The target was holo-[acyl-carrier-protein] synthase from Thiotrichales.

Target sequence: MIIGIGVDIAKVSRFEKVLERHGERFVERILHPNEQNRYQTHGQPLSFFAKRYAAKEALSKALGTGIAKGVNFNEIEVRQDENGRPFLVLHESTLEVANKLGVKNLFLSLSDEQEYAIANVVLEG

Starting nanobody, numbered sequentially along the chain: EVQLVESGGGLVQTGDSLRLSCAASGSYFSLISFAWFRQAPGKQRELVARVRRGGKTEYADFAKVRFTISRDTAKQTVYLQMSSLRPEDTAVYYCAVEGNIRDYWGQGTQVTVSS

Co-folded model of the target and the binder:
Amino acid sequence: MIIGIGVDIAKVSRFEKVLERHGERFVERILHPNEQNRYQTHGQPLSFFAKRYAAKEALSKALGTGIAKGVNFNEIEVRQDENGRPFLVLHESTLEVANKLGVKNLFLSLSDEQEYAIANVVLEG
Amino acid sequence: EVQLVESGGGLVQTGDSLRLSCAASGSYFSLISFAWFRQAPGKQRELVARVRRGGKTEYADFAKVRFTISRDTAKQTVYLQMSSLRPEDTAVYYCAVEGNIRDYWGQGTQVTVSS
């Protein structure tokens, strides 16, 4: 059954100054290493980042923890299947938190307009 | 939970062939891809081959000609056919499954290729 639902909307421009000023360190704190490699070569890095940030916030809300209590931004990895559909892979303590809550499946939807990125997460147990 | 059991490793000579098998068992909702990775002593683990749910395959450069990944959906088994083996192919070979919320890994099978 559904264990949790979360949504987040991120304004893309909010990340411009922080990525300019604190680029590498901020990216390393938010993105999983596999996402960092993709970010470095992406044609629209600001939108790429905003979508991942929104996805991870939506997950944290669905878990009911926020980014706290063992749930960390860079332990959440957004991947795509062969059809381009996004999904999340959880790592380390974040995976442990999800397991303790009985999460068996995670459903992710990402969308963006030039100004905003939105993410929805549904957790099924 | 998904459990992965590799088999088919062993000691062979240069030029020999081996077929590795990986049997997946347990309950899983969404299987995205199967893959073989390998790790030689003192080196990082590296992708050998991947087969995706829809059948698309991908190979590391060193494997493109000599190795073939295939899948038997009825048996929930993935294979790695290795031919023309060389001493540099010596490694522990791992089966991996890319799942909905996590990756699953087998315990590995040793392949040793002697001169």

Every structure and effect on binding described here was computed, and none was measured.

## Mutant 1: D103E

All told, the D103E variant was predicted to bind the target much more weakly. Asp103, in the binder's CDR3, had formed a salt bridge with Arg79 on a target strand, whereas the mutant had no reliable binding pose. Glutamate keeps the charge and adds one methylene, so the position of the carboxylate probably mattered.

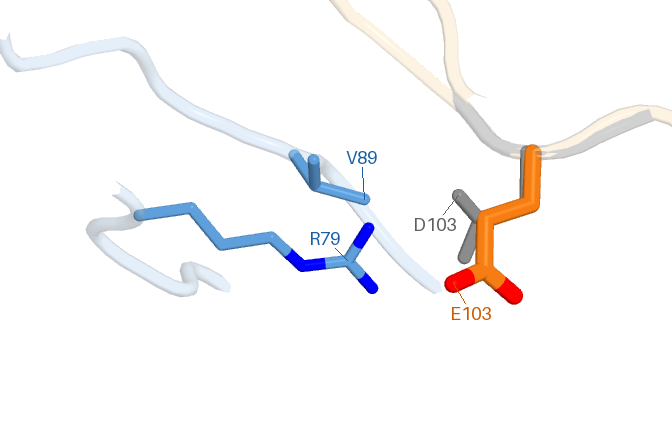
D103E overlaid on the earlier pose near target Arg79 and Val89, with the old side chain gray, the new one orange and target residues blue. Throughout, dashed lines are the polar contacts of just the one model drawn; the discussion ignores those that don't recur across predictions.

## Mutant 2: I32R+R52K+R102L

In the predictions, I32R+R52K+R102L seemed to hurt binding badly. The binder's Ile32 (CDR1) had rested against target Asp81 and Phe87, its Arg52 (CDR2) against Glu82, and its Arg102 (CDR3) against Leu95. The mutant could not be placed with confidence, and the three substitutions could not be judged separately.

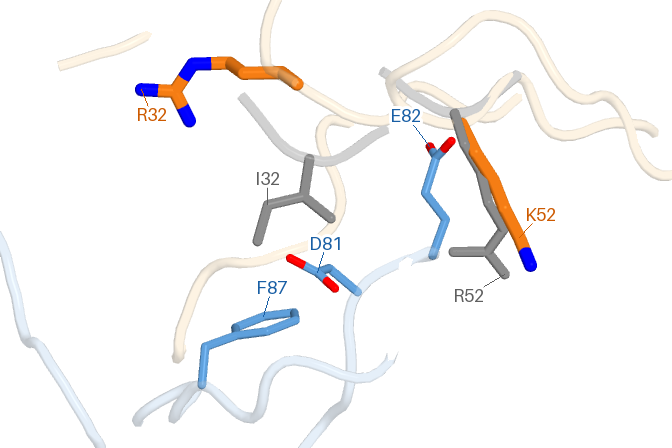
I32R and R52K overlaid on the earlier pose near target Asp81, Glu82 and Phe87.

## Mutant 3: G54S

In terms of predicted binding, G54S made the binder superior to the working design. Gly54 in CDR2 had hydrogen-bonded through its backbone to Glu82, in a target loop. Serine kept that bond and added another from its side chain. A small hydroxyl suits a nearby carboxylate, which probably explained the gain. G54S was carried forward.

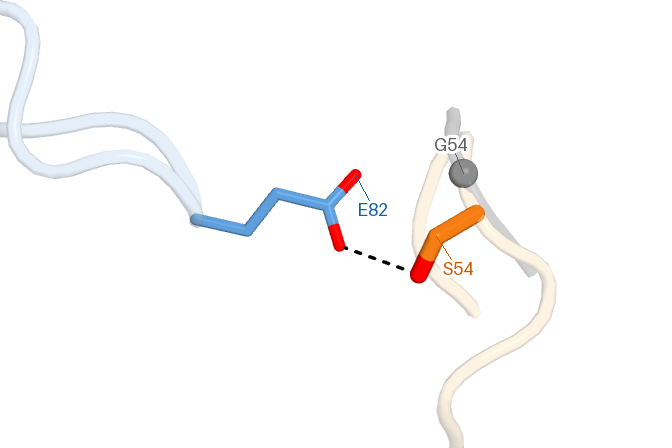
G54S beside target Glu82.

## Mutant 4: R52I+R102S+D103E

The R52I+R102S+D103E substitutions sharply reduced predicted affinity. They replaced the binder's partners for target Glu82, Leu95 and Arg79, respectively, and left no dependable pose. D103E had been damaging alone and may have been enough here too.

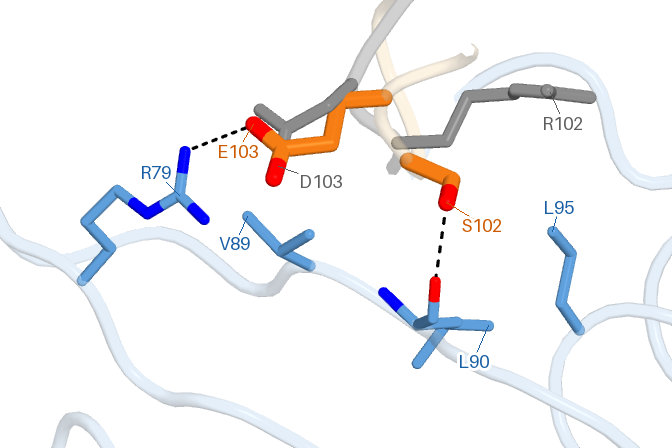
R102S and D103E near target Arg79, Val89, Leu90 and Leu95.

## Mutant 5: I32K

The I32K variant was expected to bind far more weakly. The binder's Ile32 had lain against target Asp81 and Phe87. Lysine might in principle pair with the aspartate, but no convincing complex emerged. A long, positively charged side chain was apparently a poor fit beside the aromatic ring.

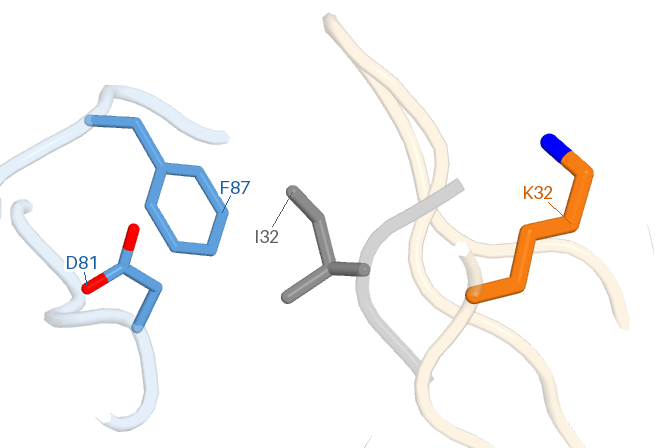
I32K near target Asp81 and Phe87.

## Mutant 6: I32T+N100D+D103L

As modelled, I32T+N100D+D103L seemed very harmful to binding, and the pose became uncertain. Besides shrinking the binder's Ile32, it altered two polar CDR3 contacts. Asn100 had hydrogen-bonded to the backbone of target Leu106, and aspartate lacks its amide donor. Leucine at 103 could not form a salt bridge with target Arg79. Any of these could have contributed.

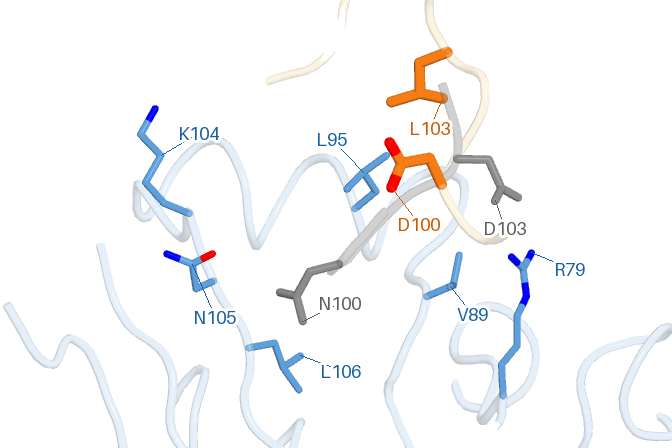
N100D and D103L overlaid on the earlier pose near target Arg79, Asn105 and Leu106.

## Mutant 7: S30G+G99T+I101L

For computed binding, S30G+G99T+I101L put the binder ahead of the working design. In CDR3, Leu101 kept isoleucine's backbone hydrogen bonds to target Leu88 and Leu90. It still nestled against Leu90, Val103, Lys104 and Leu106, though no longer Asn105. Thr99 grazed target Phe87 and Val89, as glycine had, and also Leu88. In CDR1, Gly30 brushed target Asn105, where serine had made no lasting contact.

Elsewhere, the binder's Asn100 gained packing against Phe87 and a hydrogen bond to Asn105, while its Ser54 lost the backbone bond to Glu82. A better-seated CDR3 may have explained the gain, though no substitution was isolated. All three were kept.

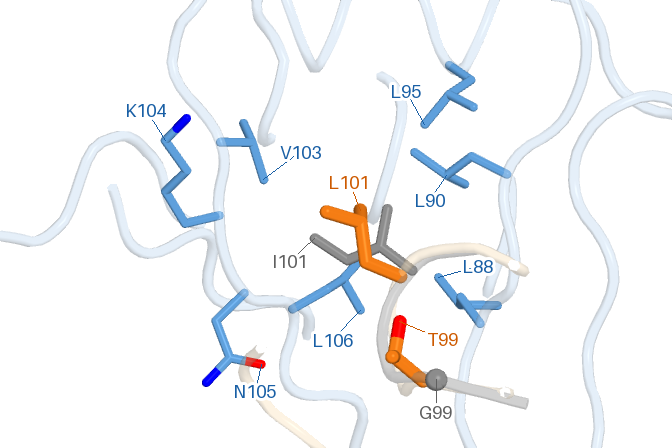
I101L and G99T near target Leu88, Leu90, Val103, Lys104 and Leu106.

## Mutant 8: I32F+R52N+N100L

The I32F+R52N+N100L substitutions greatly lowered predicted affinity, leaving no trustworthy pose. The binder's Asn100 had touched target Phe87 and hydrogen-bonded to Asn105 and the Leu106 backbone, bonds a leucine side chain cannot make. The bulkier Phe32 near target Phe87 and the shorter Asn52 near Glu82 were also possible causes.

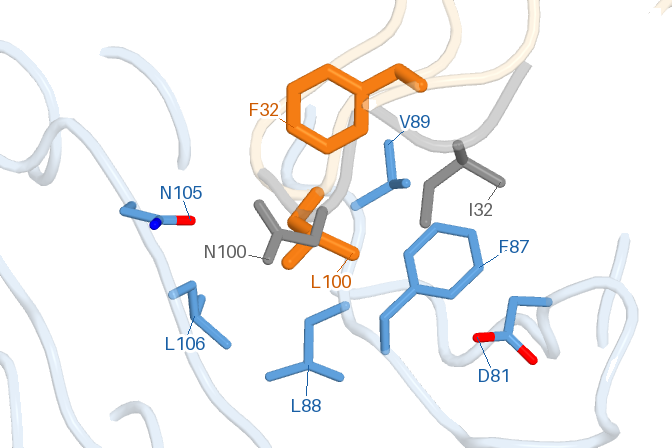
N100L and I32F overlaid on the earlier pose near target Asp81, Phe87, Asn105 and Leu106.

## Mutant 9: I32K

On the updated working design, the I32K variant was again predicted to bind much more weakly. Isoleucine had still been packing against target Asp81 and Phe87, and with lysine the binder found no settled position. The substitutions from mutant 7 had evidently not made lysine acceptable here.

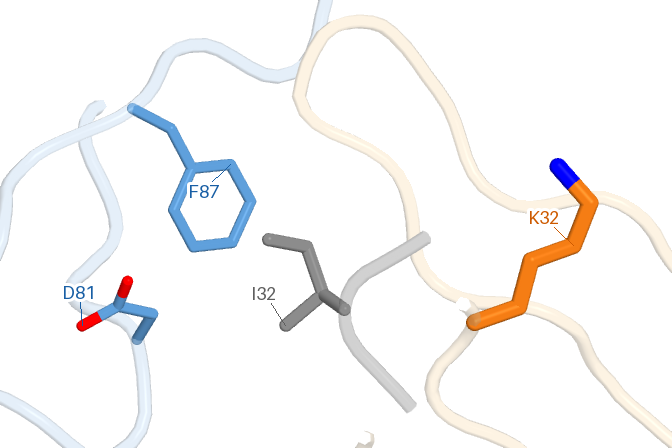
I32K overlaid on the earlier pose near target Asp81 and Phe87.

## Mutant 10: I32S+S54F+R102K

By prediction, I32S+S54F+R102K seemed to impair binding severely, and no clear pose remained. Phe54 lacked the hydroxyl that had bonded to target Glu82, Ser32 offered less surface to target Asp81 and Phe87, and Lys102 kept the charge but changed the shape next to target Leu95. Their separate effects were unknown.

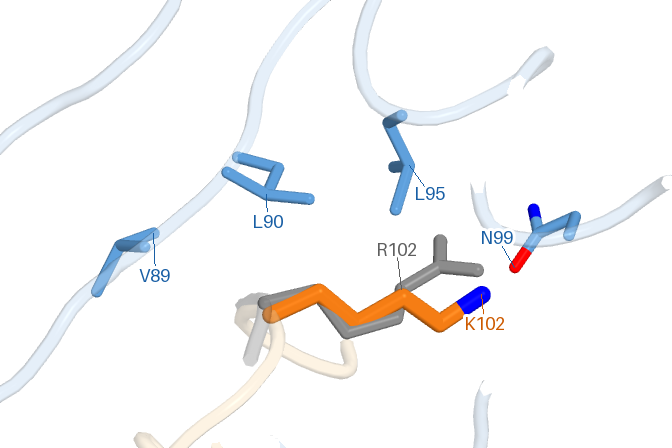
R102K near target Val89, Leu90, Leu95 and Asn99.

## Mutant 11: I32F+R52H+D103E

In modelled binding, I32F+R52H+D103E left the binder far inferior to the working design. Rings replaced the side chains facing target Asp81, Phe87 and Glu82, and the acid facing Arg79 was lengthened. No reliable complex formed. Because D103E could have accounted for this alone, little was learned about the rings.

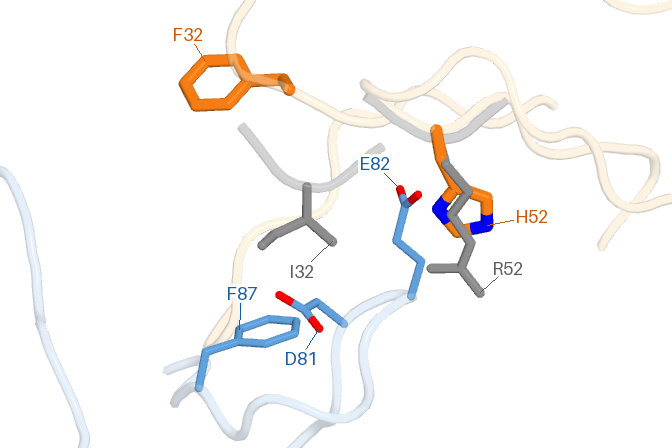
I32F and R52H overlaid on the earlier pose near target Asp81, Glu82 and Phe87.

## Mutant 12: F29T+I32D+L101I

The F29T+I32D+L101I substitutions were roughly neutral for predicted affinity. In CDR1, Phe29 had packed against target Lys104 and Asn105, whereas Thr29 hydrogen-bonded to Asn105. Asp32 kept contact with target Phe87 but not Asp81, so position 32 did not strictly need a hydrophobic residue. Ile101 retained its backbone bond to target Leu90 and its packing on Leu90 and Val103, but lost Leu88, Lys104 and Leu106.

The binder's Glu98 also left Phe87, and its Asn100 lost the bond to Asn105. The new CDR1 bond may have offset these losses. The working design stayed unchanged.

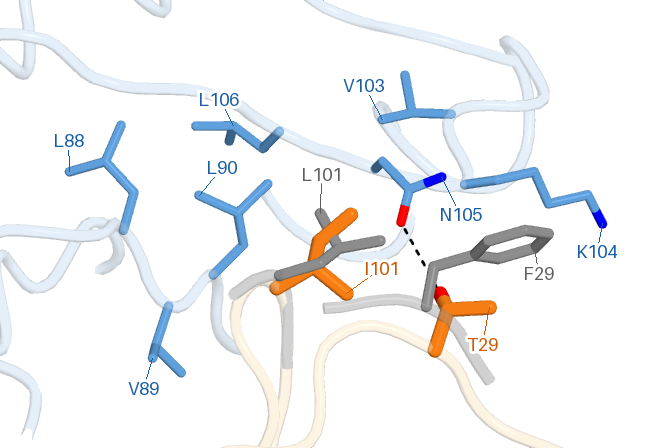
L101I and F29T near target Leu90, Val103, Lys104 and Asn105.

## Mutant 13: S54R

The S54R variant was computed to bind more weakly. The binder's Ser54 had hydrogen-bonded to target Glu82, but arginine only leaned against that residue, forming no salt bridge despite the opposite charges. This site apparently favored a short, well-placed donor over a long cation.

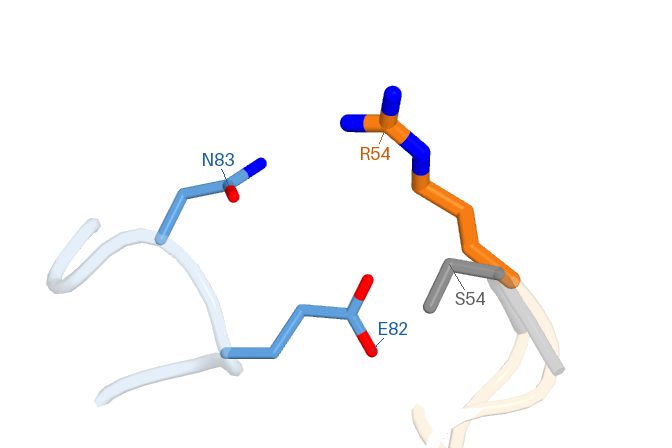
S54R near target Glu82 and Asn83.

## Mutant 14: N100E+L101I+R102D

In the model, N100E+L101I+R102D seemed to weaken binding greatly, and the pose was indeterminate. Glu100 removed the amide that had bonded to target Asn105 and Leu106, while Asp102 put a short acid where arginine had lain against target Leu95. Ile101 had been tolerated in mutant 12, so the two new acids were the likelier causes.

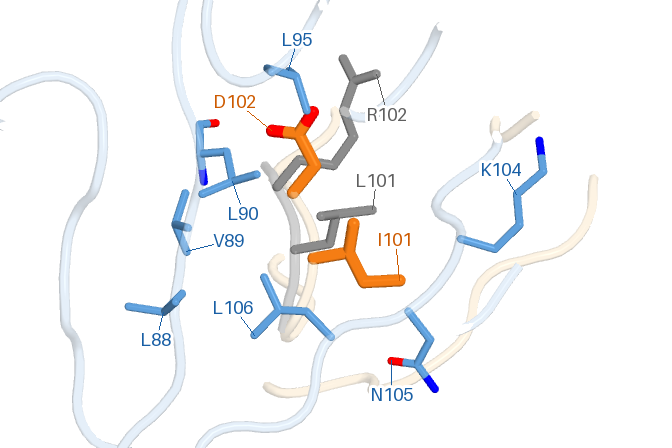
L101I and R102D overlaid on the earlier pose near target Leu90, Leu95 and Leu106.

## Mutant 15: I32R+R52Y+L101I

For predicted binding, I32R+R52Y+L101I placed the binder well below the working design. The substitutions affected contacts with target Asp81 and Phe87, with Glu82, and with the patch around Leu90, and no credible pose was found. Arg32 resembled the poorly tolerated Lys32 and was a plausible cause, although it was never tested alone.

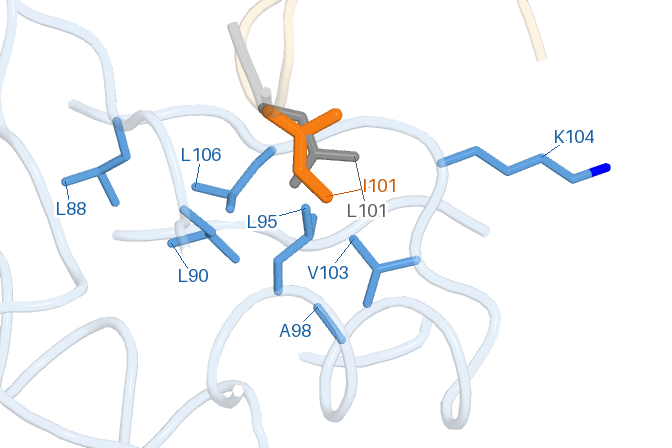
L101I near target Leu88, Leu90, Val103, Lys104 and Leu106.

## Mutant 16: G30T+E98W+D103T

The G30T+E98W+D103T substitutions cut expected affinity steeply, and the binder could not be positioned reliably. Its Glu98 and Asp103 had both formed salt bridges with target Arg79, and Glu98 had also touched Phe87. Losing both charges probably mattered most, though Thr30 also added bulk where glycine had skimmed target Asn105.

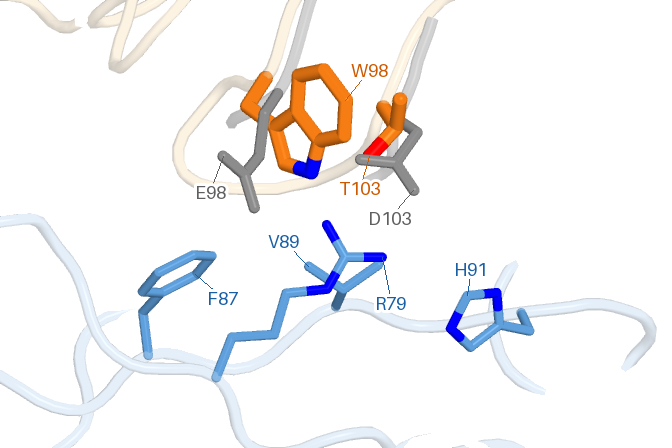
E98W and D103T overlaid on the earlier pose near target Arg79, Phe87 and Val89.

## Mutant 17: F29S+F34M+R52Y

All told, the F29S+F34M+R52Y variant was predicted to bind more strongly. Ser29 traded phenylalanine's packing on target Lys104 and Asn105 for a hydrogen bond to Asn105, much as Thr29 had. Tyr52 rested against target Glu82 as arginine had, suggesting that a positive charge was unnecessary there. CDR1 position 34 made no steady target contact with either residue, so contacts did not explain any effect of Met34.

The binder's Asn100 gave up Phe87 and its hydrogen bond to Asn105, but packed against Asn105 and gained a backbone-to-backbone bond with Leu106. Its Leu101 reached target Leu95, while its Ile32 lost Asp81. The gain could not be assigned to one substitution, and all three were kept.

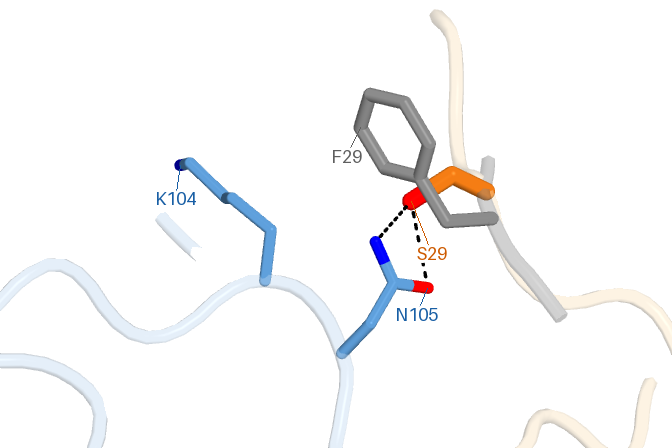
F29S near target Lys104 and Asn105.

## The resulting design

Mutant 17 was the best design overall, with a confidently modelled interface and far better predicted binding than the starting nanobody. It carried F29S+S30G+F34M+R52Y+G54S+G99T+I101L.

Final sequence: EVQLVESGGGLVQTGDSLRLSCAASGSYSGLISMAWFRQAPGKQRELVARVYRSGKTEYADFAKVRFTISRDTAKQTVYLQMSSLRPEDTAVYYCAVETNLRDYWGQGTQVTVSS

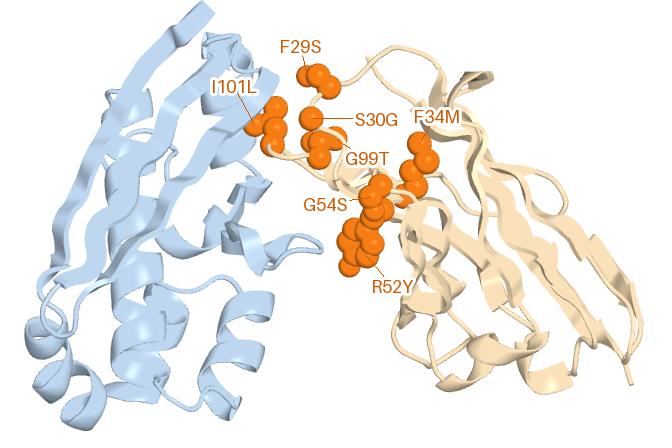
The whole final complex, with the target pale blue, the binder pale orange and side chains that differ from the start as orange spheres.

## What the target favored

The predictions favored a CDR3 that gripped the target's strands through both backbone and side chains. Binder positions 98 and 103 carried acids paired with target Arg79, with aspartate preferred to glutamate at 103. Asn100 supplied hydrogen bonds to target Leu106. Position 101 suited an aliphatic residue, with leucine bonding to the backbone of target Leu90 and covering Leu90, Leu95, Val103, Lys104 and Leu106. Arg102 lay against target Leu95. Every mutant that changed 98, 100 or 102 fared badly, but always alongside other substitutions.

In the other loops, the predictions favored small polar contacts: binder Ser54 with target Glu82, the only gain traced to a single substitution, and Ser29 and the Gly30 backbone with target Asn105. Position 52 accepted tyrosine or arginine against Glu82. Isoleucine was the best-supported choice at 32, against target Phe87, although aspartate was tolerated in one combination.

The clearest things to avoid, according to the predictions, were lysine and probably arginine at binder position 32, arginine at 54, and lengthening or removing the acid at 103.